User: The target is a bacterial DUF302 domain-containing protein.

Target sequence: MDLQTPYAFGKTVQSSFEETETKVRKELLQEGFGILTEIDVSRKFKEKLDRNFRKYVILGACNPAMAWEAFARELNIGTLLPCNVVVYETDDGSTAVMIMDPVAALALIGNPEISQLAGKVREKMERVLSVL

Starting binder: SVFSEENRAYFRDVFEQIIETFPDELEEVAYNAAENIAADAGDSVEEAREFAEEEIEKYRAAQ

This is the structural model for those sequences.
């Protein structure tokens, strides 16, 4: 993976923001992740603060079967979900795709069954990144 | 193995979003989704693809 933080992983690609966002949505859906929430961060900063911000979208991705298993094991997990995928334009005109690392983030719960589920989610997200 | 009723239901939920979001790429996205769901579960990929074909045919017949 080209990029990593303690809580997220992803990569940069040479495609435009718009092409990349479309591809990300398609690949997520092919892994069973629908988009439940969407925040156009650039538009929000312009609307609320009259400030210009790079093209930046937050996509709340949800796989319903996996979410059902997660809530069955930990009702409060909704404070950490859905799995956010962000797409943004970099300073050099490339596009970054960054995904919340469910293994790292959900480890805070301290439940091995949740950690196992997080691993499966991460494998799917790694496949999404691999084809971008 | 088979493509289970649980995973067929899961696929149908995904399929509805594919129709809404990628109608012009319906076959490609639906086949890939069904195959990925099956592969992850250890279900039959071949049967998952056959199920996706059936769902596409039902959808197109209703148009």
């Amino acid at each position: 993976m080209d990029l990593q933080t303690p809580y997220a992983f992803g990569k940069t690609v040479q495609s435009s923001f718009e092409e990349t966002e479309t591809k990300v949505r398609k690949e997520l859906l092919q892994e069973g992740f629908g988009i439940l929430t969407e925040i156009d961060v650039s538009r929000k900063f312009k609307e609320k603060l009259d400030r210009n911000f790079r093209k930046y979208v937050i996509l709340g991705a949800c796989n319903p079967a996996m979410a059902w298993e997660a809530f069955a094991r930990e009702l409060n997990i909704g404070t950490l979900l859905p799995c956010n995928v962000v797409v943004y334009e970099t300073d050099d005109g490339s596009t970054a795709v960054m995904i919340m690392d469910p293994v790292a983030a959900l480890a805070l719960i301290g439940n091995p069954e949740i950690s196992q589920l997080a691993g499966k989610v991460r494998e799917k997200m790694e496949r999404v990144l691999s084809v971008l | 193995s088979v493509f289970s009723e649980e995973n067929r239901a899961y696929f149908r939920d995904v399929f509805e979003q594919i129709i809404e979001t990628f109608p012009d790429e319906l076959e490609e996205v639906a086949y890939n989704a069904a195959e990925n769901i099956a592969a992850d579960a250890g279900d039959s990929v071949e049967e998952a693809r056959e199920f996706a074909e059936e769902e596409i045919e039902k959808y197109r017949a209703a148009q």

Reply: All structures and outcomes here come from comparing computed models of the complex, and none is measured.

User: Is Glu25Arg+Asp40Pro predicted to make the binder stick better? Its loop residue Glu25 forms a salt bridge with target Lys26, while Asp40 in helix 2 pairs with target Lys124 and Arg127, near the like charge of Glu31.

Reply: No, predicted binding is far worse, so the starting design remains the parent. The variant has no reliable placement on the target. Both substitutions remove acids facing positive charges, and proline may also distort the helix, but their effects cannot be separated.

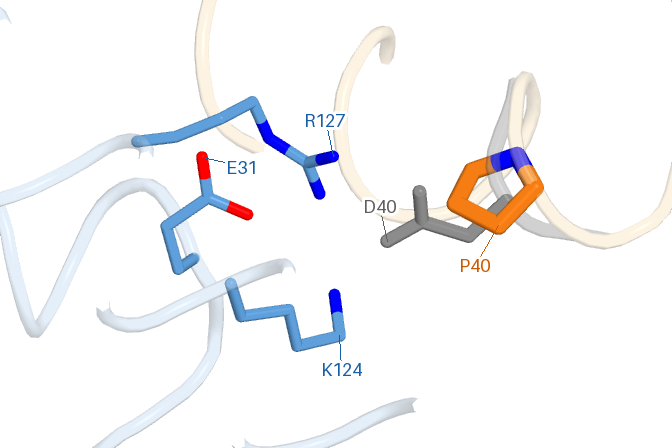
Asp40Pro is laid onto the parent's pose near target Glu31, Lys124 and Arg127, with the old side chain gray, the new one orange and target residues blue. Dashes in these pictures mark polar contacts in a single prediction; the discussion ignores those that don't recur across predictions.

User: How would Tyr10Phe change the interaction? In binder helix 1, Tyr10 touches target Gly32, Asn63 and Ala65 and hydrogen-bonds to Asn63.

Reply: It is predicted to strengthen it, and this design becomes the parent. Phe10 rests against target Pro64, and binder Asp40 now hydrogen-bonds to Asn63 and is clear of target Glu31. Losing the hydroxyl may let the ring settle on a nonpolar surface while nearby contacts rearrange.

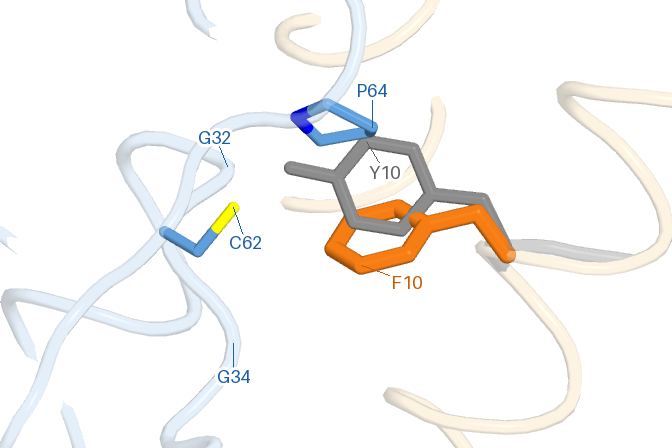
Tyr10Phe is shown with target Gly32, Gly34, Cys62 and Pro64, the old binder laid onto the new pose.

User: Phe10Tyr+Phe22Pro: gain, loss, or wash? Binder Phe10 touches target Pro64, and Phe22 in the binder's loop lies against target Thr22, Arg25, Lys26 and Leu29.

Reply: A predicted loss. Tyr10 hydrogen-bonds to target Asn63 and the Gly32 backbone, but Pro22 makes no lasting contact. Binder Glu25 loses its salt bridge and Asp40 its hydrogen bond. Undoing the earlier gain probably contributes, and proline may also reshape the loop.

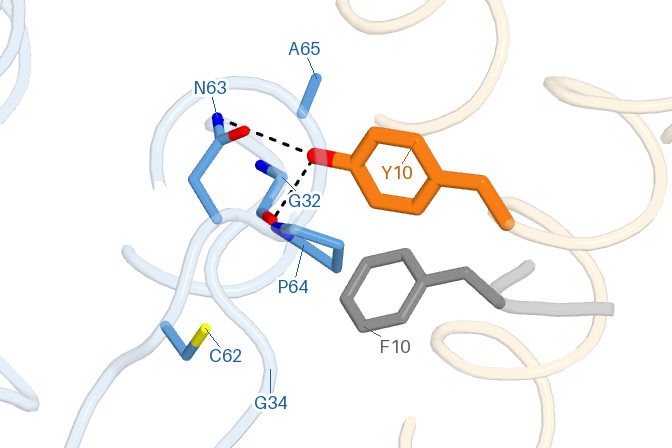
Phe10Tyr is shown with target Gly32, Gly34, Cys62, Asn63, Pro64 and Ala65.

User: Rate Glu25Phe+Asn36Asp: helps, hurts, or neutral? Binder Glu25 pairs with target Lys26, while Asn36 in helix 2 hydrogen-bonds to the target's Gln30 backbone and touches its Glu31.

Reply: It hurts badly in the prediction, leaving no trustworthy pose. Phenylalanine cannot form the salt bridge, and aspartate replaces a hydrogen-bond donor with a negative charge near Glu31. Either could be responsible.

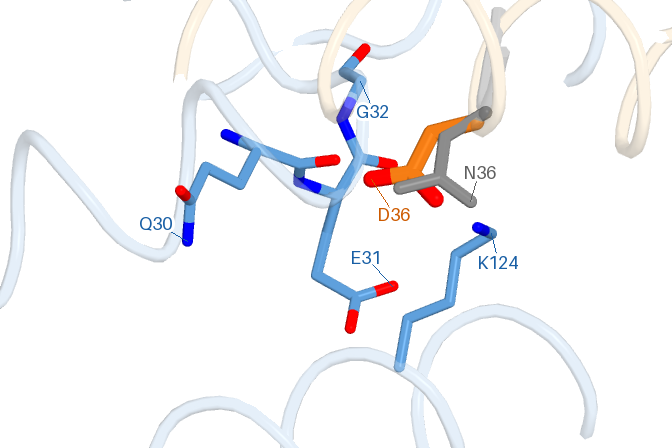
Asn36Asp is laid onto the parent's pose beside target Gln30, Glu31, Gly32 and Lys124.

User: What would you expect from Glu55Gln? Glu55, in binder helix 3, has no consistent contact with the target.

Reply: Expect weaker binding, likely. Gln55 makes no stable contact either. Elsewhere, helix 1 gains contacts, while binder Asn36 loses target Glu31 and Asp40 loses its bond to target Asn63. The contacts do not explain how this distant substitution acts.

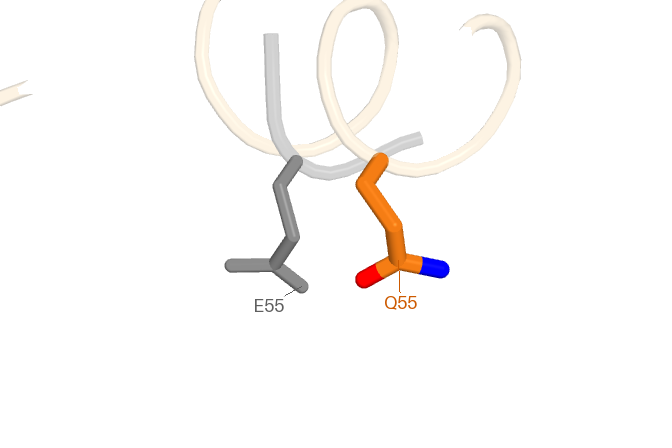
Glu55Gln is shown with no target residue close enough to draw.

User: Is Ile18Glu+Asn36Leu predicted to bind more weakly than the parent, or more strongly? Ile18 in binder helix 1 grazes target Leu29, and Asn36 meets the target's Gln30 backbone and Glu31.

Reply: Predicted binding is much weaker, with no dependable bound arrangement. Glutamate puts a charge beside nonpolar Leu29, and leucine cannot supply asparagine's hydrogen bond. Both are plausible causes, though neither is isolated.

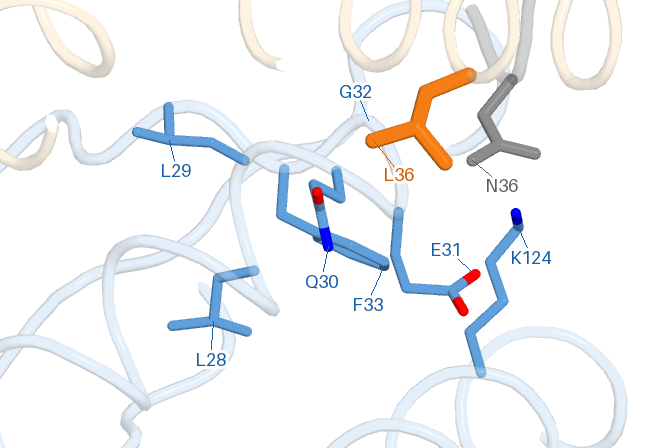
Asn36Leu is laid onto the parent's pose near target Leu28 through Phe33 and Lys124.

User: Is Phe22Gln expected to make the binder stick better? The loop's ring lies against target Thr22, Arg25, Lys26 and Leu29.

Reply: Yes, modelled binding improves, making this the parent. Gln22 hydrogen-bonds to the target's Thr22 backbone and still touches Lys26. Binder Ile18 now nestles against target Leu29, and binder Thr21 against target Arg25. Removing the bulky ring may let these neighbours approach.

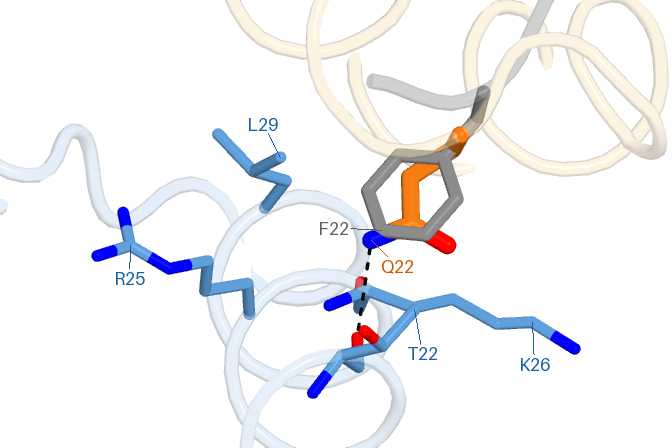
Phe22Gln is shown with target Thr22, Arg25, Lys26 and Leu29.

User: How would Ala41Met change the interaction? Ala41, in binder helix 2, only brushes target Ala65.

Reply: It would greatly weaken it, according to the prediction. Met41 presses against Ala65, but binder Phe10 loses a contact with target Gly34. The longer side chain may wedge this end of the interface apart.

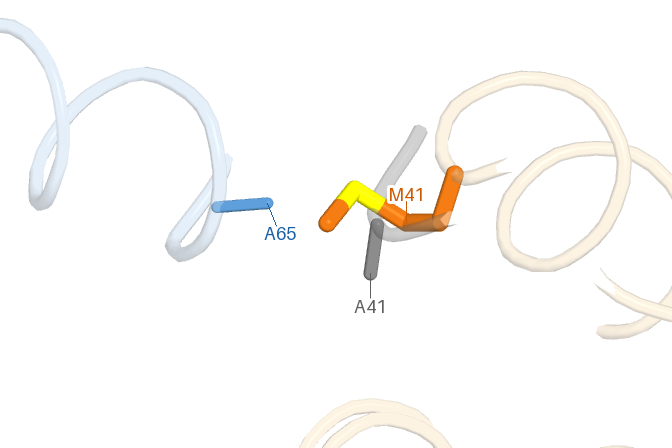
Ala41Met is shown beside target Ala65.

User: Quick check on Ile18Met: gain, loss, or wash? Binder Ile18 now sits against target Leu29.

Reply: A large computed loss. Met18 still touches Leu29, so the contacts do not explain it. Perhaps branched isoleucine fits more firmly than flexible methionine.

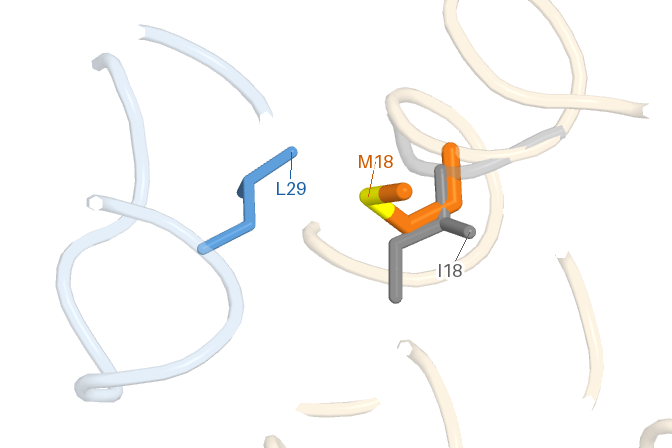
Ile18Met is shown beside target Leu29.

User: Rate Gln22Val+Asp43Glu: helps, hurts, or neutral? Binder Gln22 bonds to the target's Thr22 backbone and touches its Lys26, while Asp43, in another binder loop, has no lasting target contact.

Reply: It helps predicted binding, and both substitutions pass into the new parent. Val22 keeps the Lys26 contact without the hydrogen bond, Glu43 stays off the interface, and binder Ala33 gains contact with target Gln30. That bond therefore seems dispensable, and a compact side chain may suit the loop, but neither substitution can be credited alone.

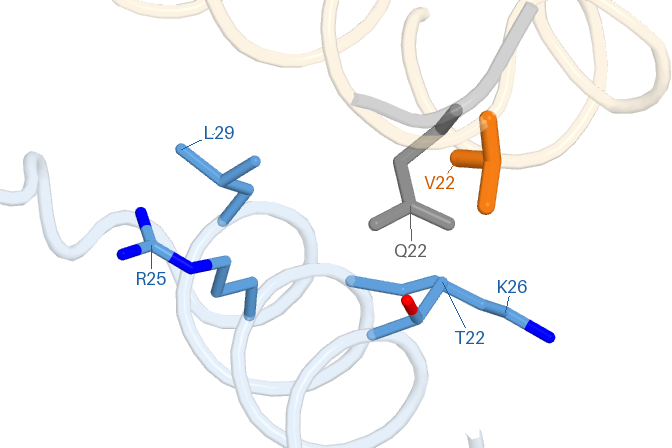
Gln22Val is shown with target Thr22, Arg25, Lys26 and Leu29.

User: What would you expect from Glu5Asp+Glu53Arg? These glutamates, in binder helices 1 and 3, make no stable target contact.

Reply: Expect roughly unchanged binding, so the parent stays. Neither new residue engages the target, which probably explains why even a charge reversal is tolerated.

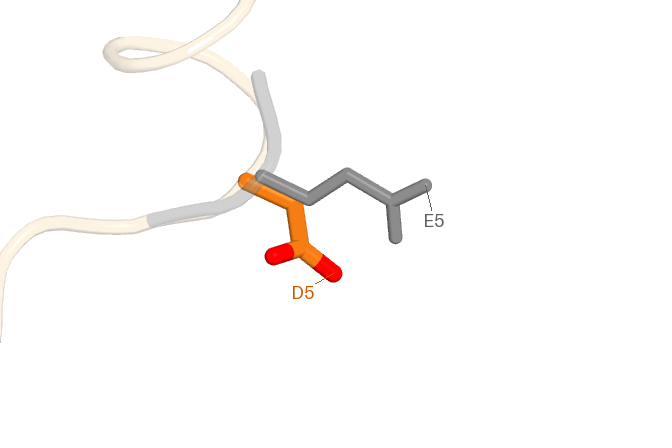
Glu5Asp is shown with no target residue in drawing range.

User: Would Phe15Leu+Leu26Ile make predicted binding weaker or stronger? Neither Phe15 in binder helix 1 nor Leu26 in helix 2 consistently touches the target.

Reply: Probably neither; the predictions are roughly equal, and the parent is kept. Both replacements stay off the target, although binder Glu25 loses its packing against target Lys26. Keeping both positions hydrophobic may preserve the binder's fold.

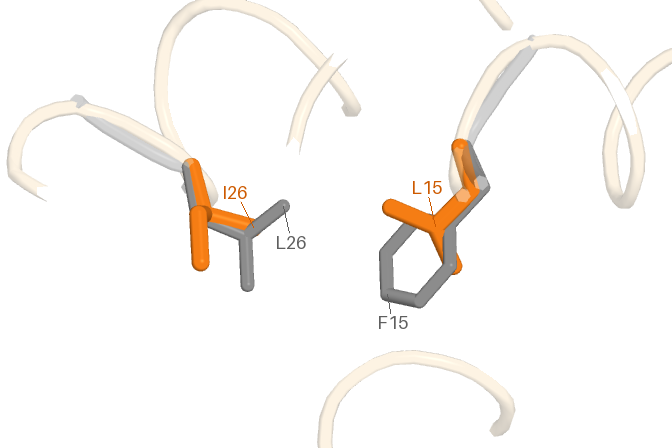
Phe15Leu and Leu26Ile are shown with no target residue near enough to draw.

User: Is Glu55Gln predicted to make the current parent stick better? Binder Glu55 still lies outside the interface.

Reply: No, predicted binding stays roughly where it was, and Gln55 forms no lasting contact. The same substitution is unfavorable in an earlier parent, so its effect may depend on the surrounding sequence or reflect variation between predictions.

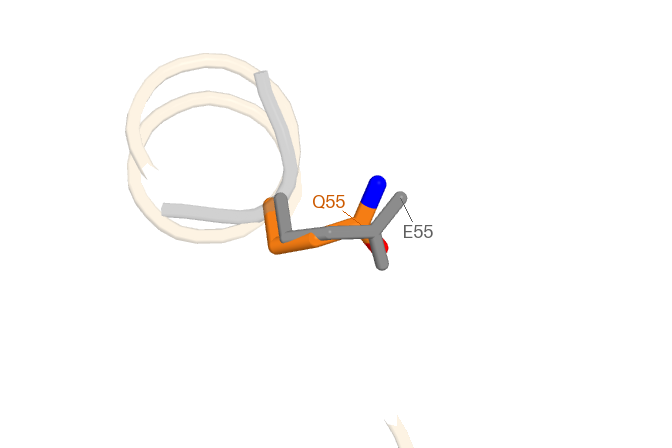
Glu55Gln is shown without any nearby target residue.

User: How would Glu5Asp alone change the interaction? Binder Glu5 has no regular partner on the target.

Reply: It likely wouldn't change it, going by the models. Asp5 has no partner either, so shortening this acid appears harmless.

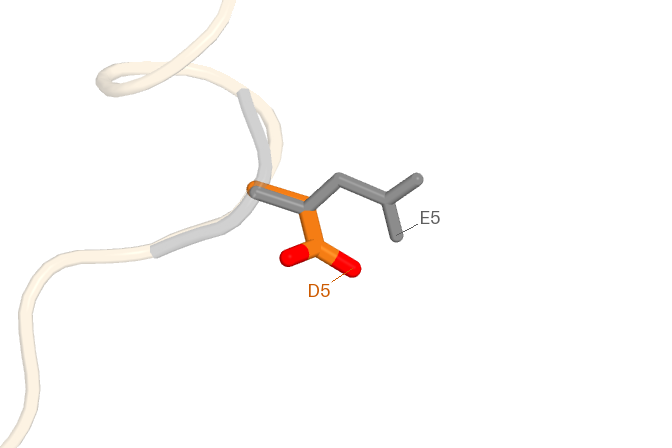
Glu5Asp is shown with the target too distant to draw.

User: Phe15Leu alone: gain, loss, or wash? Binder Phe15 holds no steady contact with the target.

Reply: A predicted wash. Leu15 also stays off the target, suggesting that the interface does not need this ring.

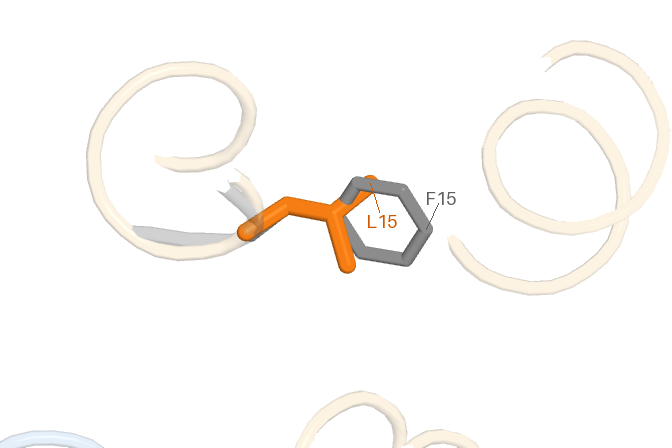
Phe15Leu is shown with no target residue close by.

User: Rate Val29Trp: helps, hurts, or neutral? Val29, in binder helix 2, is tucked against target Lys26 and Gln30.

Reply: It hurts severely in the prediction, and no credible pose emerges. Tryptophan is probably too large for the space between the binder and target helices.

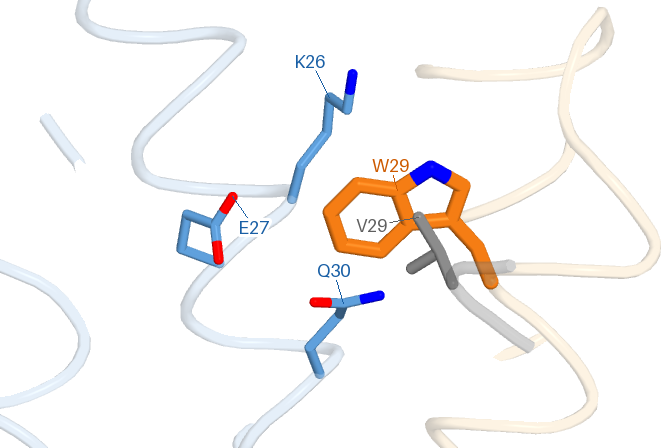
Val29Trp is shown with target Lys26, Glu27 and Gln30.

User: Which design is best overall, and what does this target want from a binder?

Reply: The best carries Tyr10Phe+Phe22Val+Asp43Glu relative to the start. Its predicted binding is far better, and its interface is modelled with confidence.

Final sequence: SVFSEENRAFFRDVFEQIIETVPDELEEVAYNAAENIAADAGESVEEAREFAEEEIEKYRAAQ

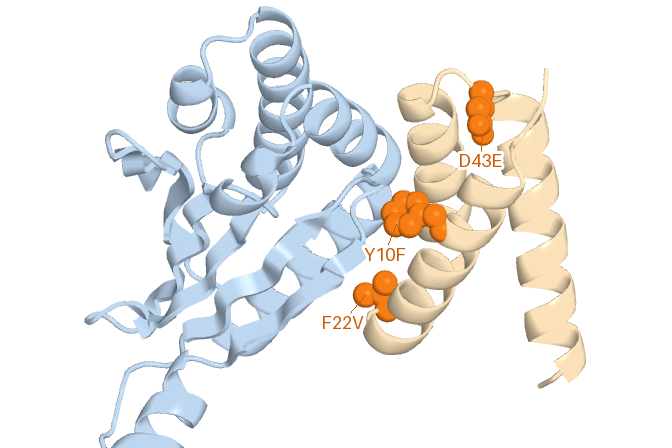
The final complex shows the target in pale blue and the binder in pale orange, with side chains that differ from the start as orange spheres.

On binder helix 1, the predictions favor phenylalanine over tyrosine at position 10, against target Gly32, Gly34 and Pro64, and isoleucine over methionine at 18, against target Leu29. Binder Val14 and Gln17 also cover Leu29, and Thr21 meets target Thr22 and Arg25, though these positions are never varied. At loop position 22, they favor something smaller than phenylalanine: glutamine, or valine in the company of Glu43.

On helix 2, they favor small side chains at 29 and 41, with binder Val29, Asn32 and Ala33 gathered around target Gln30. They also favor keeping the binder's polar links: Glu25 to target Lys26, Asn36 to the target's Gln30 backbone, and Asp40 to target Asn63 and Lys124. The evidence for those links comes from paired substitutions.

The predictions argue against bulk where the surfaces already meet and, less certainly, against proline at 22 or 40, an acid at 18 or 36, and losing the acids that face the target's lysines.